The target was a carboxypeptidase regulatory-like domain-containing protein from Nocardia.

Target sequence: MRRLIGMSVLGVGLLAIAQGAGVAGADPAPAGQGTLRVQAQMTGAEPYAVAGAQIGITTCAAGPMLTTLTTGPDGTAATNLPPGCYQAQFTSASGCEPKSSTSVKVDVVPAATQTADFKVSCA

Starting minibinder sequence: MPDLAKMSLEELRRYLWEKKREYEETGSKEALKELVEAYFAYADKLGEEGSLNAINHYRLAYHLRRRLQ

Computed backbone of the complex, before any changes:
């Protein structure tokens, strides 16, 4: 039986650049907008990504839900929004319970990405 | 042991949290084995519905199964 210690580094770190990549590396927000990104992770020593989490976005005035983001297999989702104050509100992930604040304030600024992080415990 | 394949998603969700609590309280291999089986059953049922949440519970099942040796 062979034990492999992965030193694996190569994949060429890729500059990661290319990693996300397509040429656009990032789709820039439309002029005058920024990006609100959300991320959901499990608590504990191995913070696995949480796919399928539902996160609602409102303004900080707590008005109606502007949109709902669903995290993908990497535990993230994003949307472009006009600059301003928003709240990202964790609403559900089946079989999981939130372990951090369920509402995170995010100030969106032009041409930048701001991330709201959520920690959950899954059964 | 109940027949997990016949349980609804809601029944499996409650069963899963109960088994997690029992494993955390006892640390026994029998409780761990039951918990791993519950994770697979829940993930399978979520996957039948097309839910991305299935991914989370398969990851947990494989992670915990390593403790059974």
């Amino acid at each position: 039986m062979r034990r492999l210690i992965g030193m694996s580094v190569l994949g060429v770190g890729l500059l990661a650049i290319a990693q996300g990549a397509g040429v656009a590396g990032a789709d820039p927000a439309p002029a005058g907008q920024g990006t609100l990104r959300v991320q959901a992770q499990m608590t504990g020593a191995e913070p696995y990504a949480v796919a399928g989490a539902q996160i609602g976005i409102t303004t900080c005035a707590a008005g109606p839900m502007l949109t709902t983001l669903t995290t993908g297999p990497d535990g993230t989702a994003a949307t472009n929004l006009p600059p301003g104050c928003y709240q990202a509100q964790f609403t559900s992930a089946s079989g999981c319970e939130p372990k951090s604040s369920t509402s995170v304030k995010v100030d969106v600024v032009p041409a930048a990405t701001q991330t709201a992080d959520f920690k959950v415990s899954c059964a | 042991m109940p027949d997990l394949a016949k349980m609804s998603l809601e029944e499996l969700r409650r069963y899963l949290w109960e088994k997690k609590r029992e494993y955390e309280e006892t640390g026994s291999k029998e409780a761990l084995k039951e918990l791993v089986e519950a994770y697979f059953a829940y993930a399978d049922k979520l996957g039948e519905e097309g839910s991305l949440n299935a991914i989370n519970h398969y990851r947990l099942a494989y992670h915990l199964r390593r403790r059974l040796q």

All structures and binding effects below were computed, and none was measured.

## Trial 1: W17->Y and N56->L

The starting design served as the first reference. Its W17 lay against target G95, C96, E97, C122 and A123, while its N56 touched target M42 and V50 and hydrogen-bonded to the A51 backbone. The substitutions were predicted to be strongly deleterious, and no reliable complex emerged. Leucine cannot make that hydrogen bond and tyrosine covers less surface, so either could have been responsible.

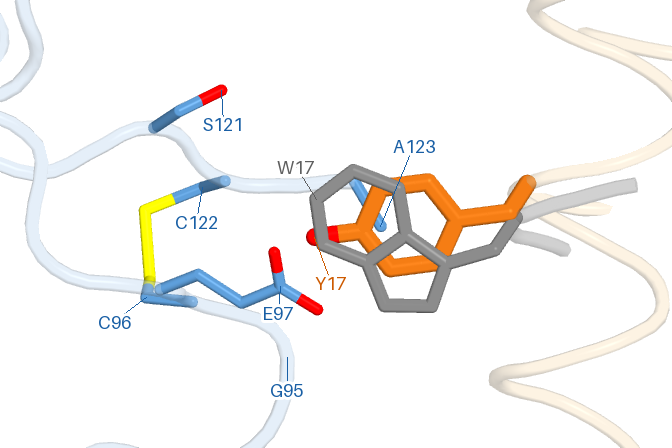
W17->Y, with the old side chain in gray, the new one in orange, and target G95 to E97 and S121 to A123 in blue. Dashes in these pictures mark polar contacts in a single prediction; the description keeps to bonds found in a majority of the models.

## Trial 2: H63->F and L64->N

On binder helix 3, H63 rested against target Y48 and hydrogen-bonded to it, while L64 had no lasting contact. This pair came out far ahead in the prediction and became the reference. F63 met target E46 and Y48, and N64 stayed off the interface. A nonpolar group may suit the tyrosine ring better, although the change at 64 could also have helped.

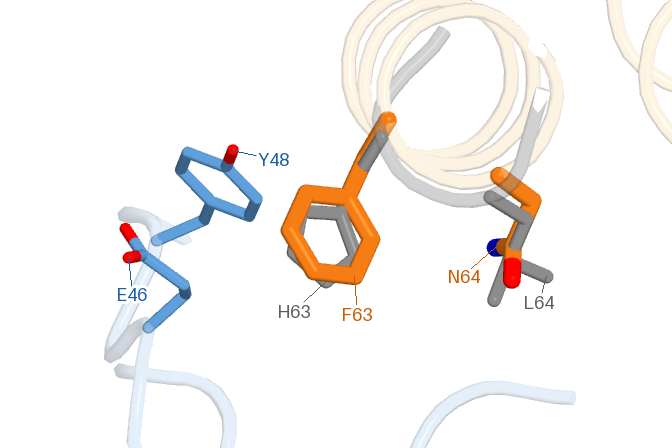
H63->F and L64->N, shown with target E46 and Y48.

## Trial 3: N56->R and F63->E

Binder N56 was hydrogen-bonded to the target A51 backbone, and binder F63 leaned on target E46 and Y48. The variant was predicted to bind far worse and could not be placed with confidence. Arginine may have been too long for the asparagine's site, and glutamate may have been repelled by target E46.

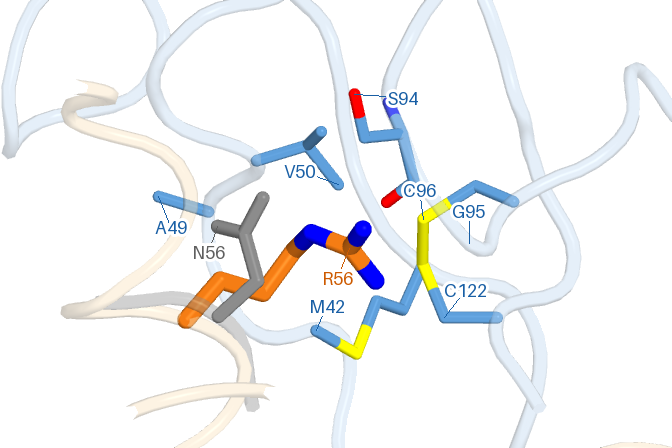
N56->R laid onto the reference pose, near target M42, A49, V50 and S94 to C96.

## Trial 4: K20->V and N53->E

K20, on binder helix 1, touched target A123 and hydrogen-bonded to the C122 backbone. N53, on helix 3, bonded to the target backbone at G52 and S94. The modelled interaction became much weaker. V20 kept only the A123 contact, and E53 bonded to S94 but no longer to G52. Binder I55 also left target A51 and P73. The missing backbone bonds were a plausible cause.

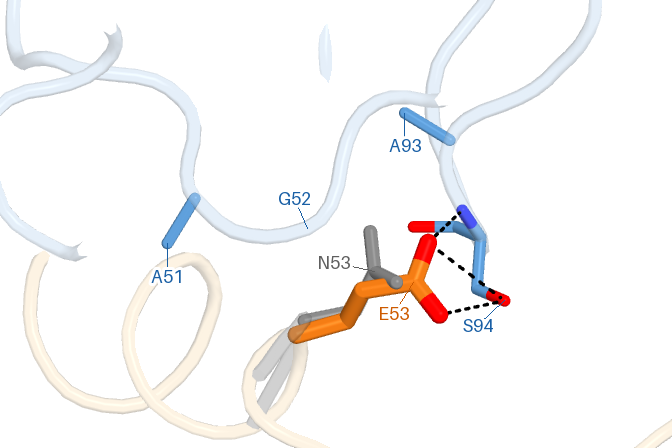
N53->E among target A51, G52, A93 and S94.

## Trial 5: R13->L and L60->M

Binder R13 grazed target G95, and binder L60 sat against target M42. Together the substitutions were predicted to be very harmful. L13 settled onto G95 and M60 still met M42, so the local contacts did not explain the result. Losses elsewhere, including the bond from binder N53 to target G52, suggested a shifted fit.

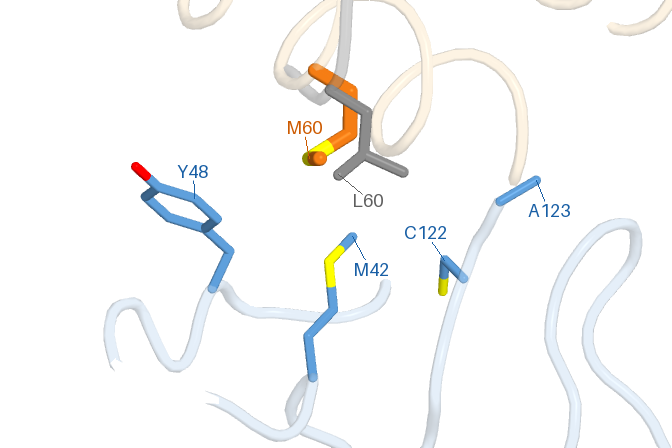
L60->M with target M42, Y48, C122 and A123.

## Trial 6: W17->I and H57->S

Binder W17 covered target E97, C122 and A123, and H57 on helix 3 touched target G95. The variant fell far behind in the prediction, without a dependable binding arrangement. Exchanging both rings for smaller side chains probably left this patch poorly filled.

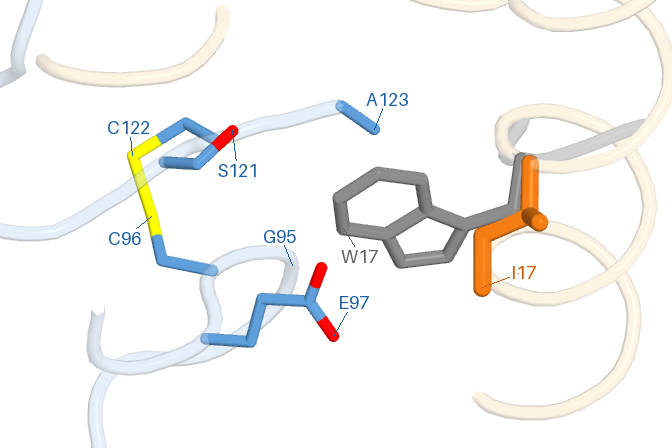
W17->I laid onto the reference pose, beside target G95 to E97 and S121 to A123.

## Trial 7: Y39->A and H57->Y

Y39, on binder helix 2, touched target A123 and hydrogen-bonded to its backbone, while binder H57 met target G95. Predicted binding was much worse, and the binder's placement was uncertain. Losing the ring and hydroxyl at 39 may have mattered, but its effect could not be separated from that of the larger ring at 57.

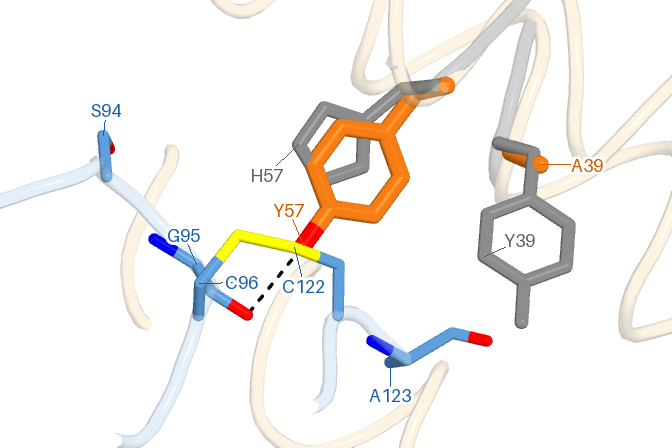
H57->Y and Y39->A with target S94 to C96, C122 and A123.

## Trial 8: W17->R and N53->E

Binder W17 lay across target E97, C122 and A123, and binder N53 bridged the target backbone at G52 and S94. The pair was predicted to be highly deleterious. R17 only brushed A123, and E53 lost the G52 bond. New hydrogen bonds from binder K20 to target S121 and from binder Y42 to target S94 apparently could not compensate.

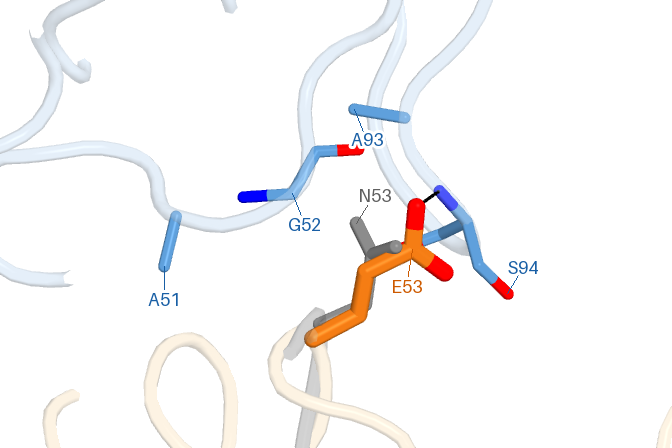
N53->E beside target A51, G52, A93 and S94.

## Trial 9: Y39->F and L60->I

Binder Y39 bonded to the target A123 backbone, and binder L60 contacted target M42. The modelled interaction weakened sharply, leaving no trustworthy complex. Both substitutions were conservative, which suggested that the tyrosine hydroxyl, the leucine's shape or both were important.

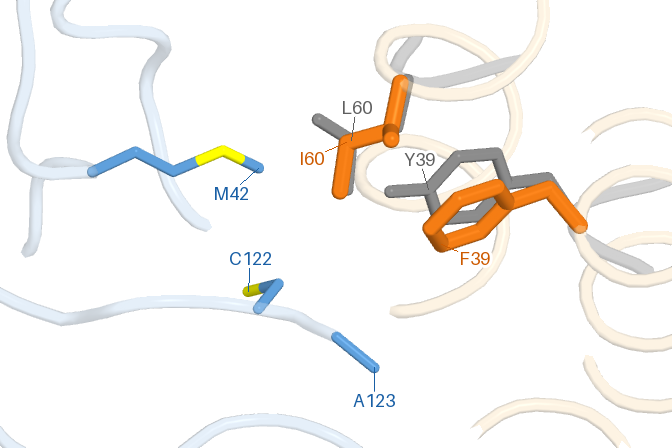
L60->I and Y39->F with target M42, C122 and A123.

## Trial 10: N56->V and H57->T

Of these neighbors on binder helix 3, N56 met target M42, V50 and A51, and H57 met target G95. The variant came out far behind in the prediction, with no convincing placement. Valine cannot replace the hydrogen bond to A51, and adjacent beta-branched residues may also have destabilized the helix.

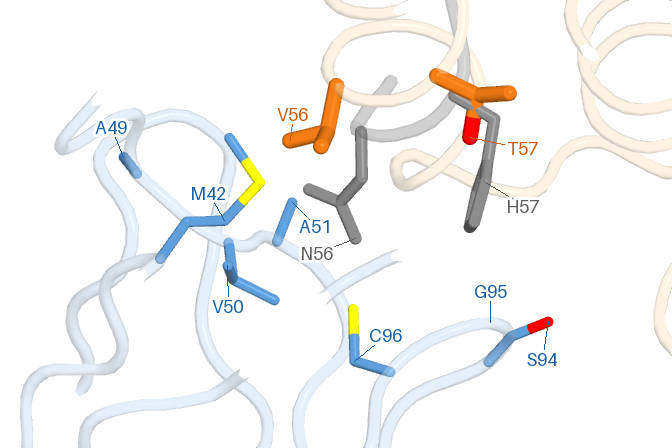
N56->V and H57->T with target M42, A49 to A51 and S94 to C96.

## Trial 11: K20->R and N56->L

Binder K20 and N56 hydrogen-bonded to the target backbone at C122 and A51, respectively. The variant was predicted to bind much worse, and its contacts could not be assigned. Arginine retains lysine's charge and can donate hydrogen bonds, so the loss of the amide at 56 seemed the likelier cause.

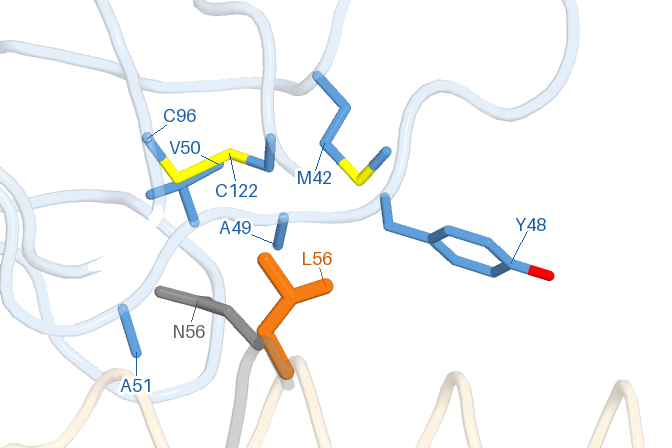
N56->L near target M42, Y48 to A51, C96 and C122.

## Trial 12: L16->A and H57->F

L16, on binder helix 1, touched target A123, and binder H57 touched target G95. The substitutions were predicted to be beneficial and were carried into the new reference. A16 hardly reached A123, while F57 spread across target S94, G95 and C122. The larger, nonpolar ring probably filled this patch better, though neither substitution was tried alone.

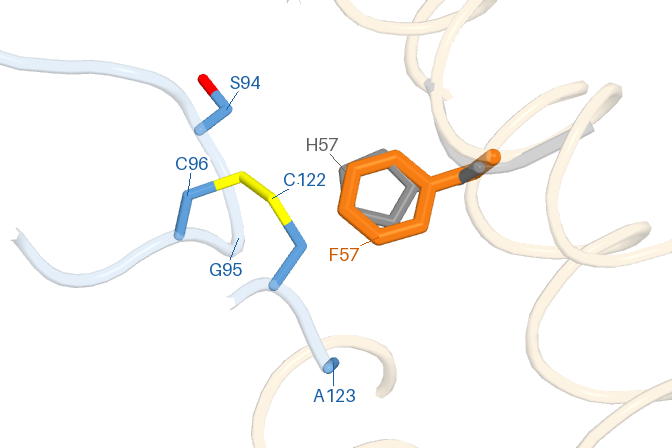
H57->F with target S94 to C96, C122 and A123.

## Trial 13: L52->R and N56->R

Binder L52 and N56 both contacted target A51, with N56 also bonding to its backbone. The pair was predicted to be severely harmful and gave no reliable pose. Long, positively charged side chains one helical turn apart probably crowded this largely nonpolar stretch of the target.

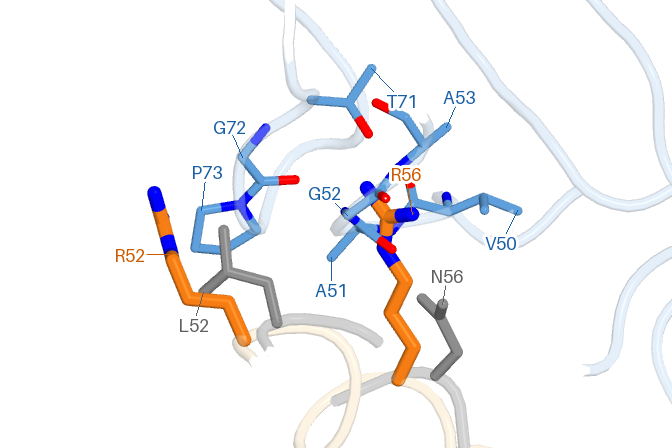
N56->R and L52->R laid onto the reference pose, near target V50 to A53 and T71 to P73.

## Trial 14: W17->Q and N53->E

In the reference, W17 covered target E97 and S121 to A123, and N53 bonded to target G52 and S94. The modelled interaction became weaker. Q17 reached only A123, and E53 again lacked the G52 bond. Reduced coverage probably contributed, as did the inability of a glutamate carboxylate to donate a hydrogen bond.

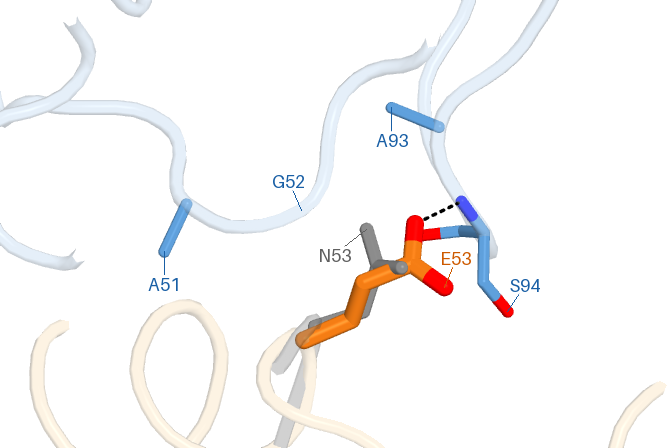
N53->E with target A51, G52, A93 and S94.

## Trial 15: K20->M and N56->M

Binder K20 bonded to the target backbone at C122, and binder N56 did so at A51. The variant landed far behind in the prediction, with its binding mode unresolved. Methionine cannot stand in for either polar group, which probably accounted for the loss.

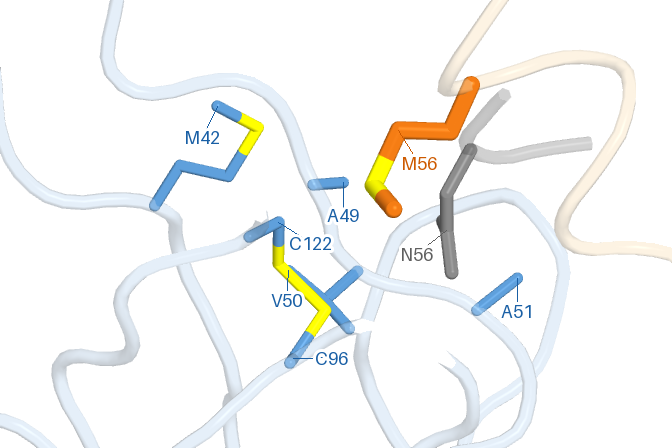
N56->M among target M42, A49 to A51, C96 and C122.

## Trial 16: W17->Q and L46->S

Binder W17 spanned target E97 and S121 to A123, while L46 on helix 2 skimmed target S94. Predicted binding was far worse. Q17 kept only A123, S46 made no lasting contact, and binder N53 lost target G52. Beyond the missing tryptophan ring, removing the leucine may have loosened support for helix 3.

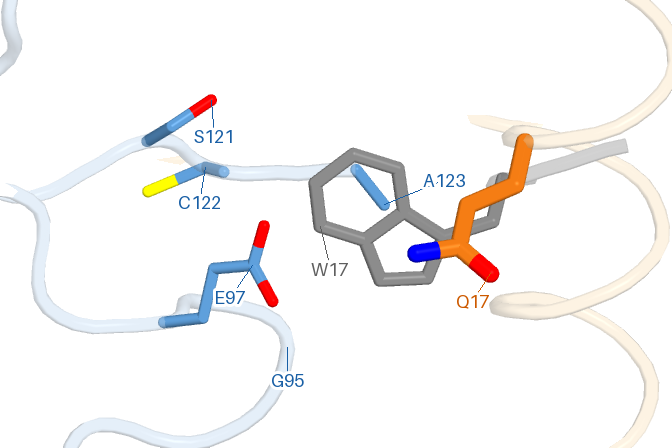
W17->Q with target G95, E97 and S121 to A123.

## Trial 17: K20->Y and Y42->T

Binder K20 bonded to the target C122 backbone, and Y42 on helix 2 lay on target G95 and bonded to its backbone. The substitutions were predicted to be strongly deleterious, and no credible complex formed. Threonine was probably too short to reach G95, and a rigid ring at 20 may have fitted poorly.

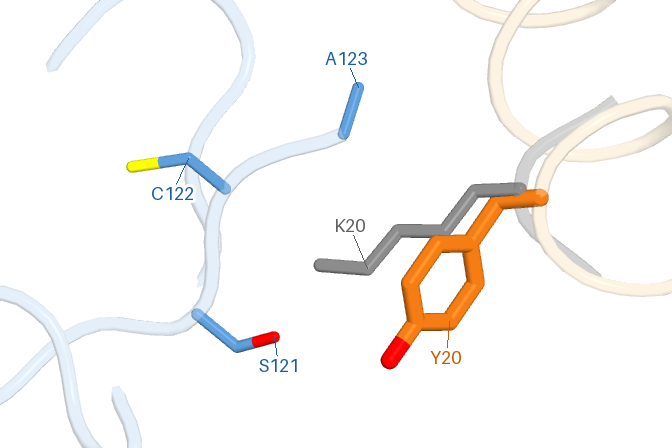
K20->Y laid onto the reference pose, beside target S121, C122 and A123.

## Trial 18: K20->R and F63->V

Binder K20 engaged target C122 and A123, and binder F63 rested on target Y48. The pair was predicted to be roughly neutral, so the reference stayed unchanged. R20 preserved the lysine's contacts and added a hydrogen bond to target S121. V63 still touched Y48, while binder R59 traded its bond to target P73 for contact with Y48. An aromatic ring at 63 thus seemed dispensable, unless the substitutions offset each other.

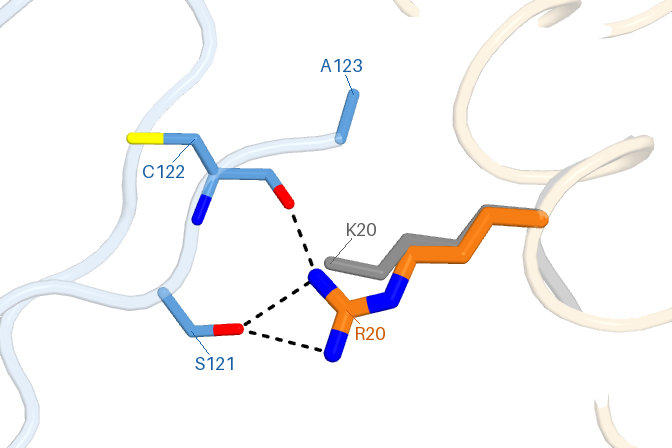
K20->R with target S121, C122 and A123.

## The final design

The best design came from trial 12. It carried L16->A, H57->F, H63->F and L64->N, and was predicted to bind far better than the start.

Final sequence: MPDLAKMSLEELRRYAWEKKREYEETGSKEALKELVEAYFAYADKLGEEGSLNAINFYRLAYFNRRRLQ

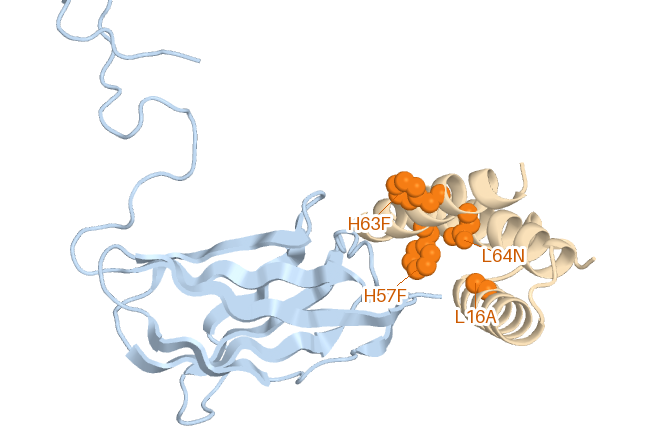
The final complex, with the target in pale blue, the binder in pale orange and the side chains that differ from the start as orange spheres.

## What this target wants from a binder

The predictions favored side chains that hydrogen-bond to the target's exposed backbone. Binder N56 bonded to target A51, N53 to target G52 and S94, Y42 to target G95, Y39 to target A123, and lysine or arginine at 20 to target C122.

Around these bonds they favored broad rings and nonpolar packing. Binder W17 covered target E97 and S121 to A123, F57 lay on target S94, G95 and C122, L60 met target M42, and phenylalanine or valine at 63 met target Y48. Binder L52, I55 and R59 completed the interface at target A51 and P73, though the last two were never varied.

The predictions disfavored variants that replaced W17, put glutamate at 53, put a nonpolar residue or arginine at 56, or removed the tyrosine at 39 or 42. Because every trial paired two substitutions, the evidence was firmest for keeping W17, N53 and N56, whose replacement came out behind with several different partners.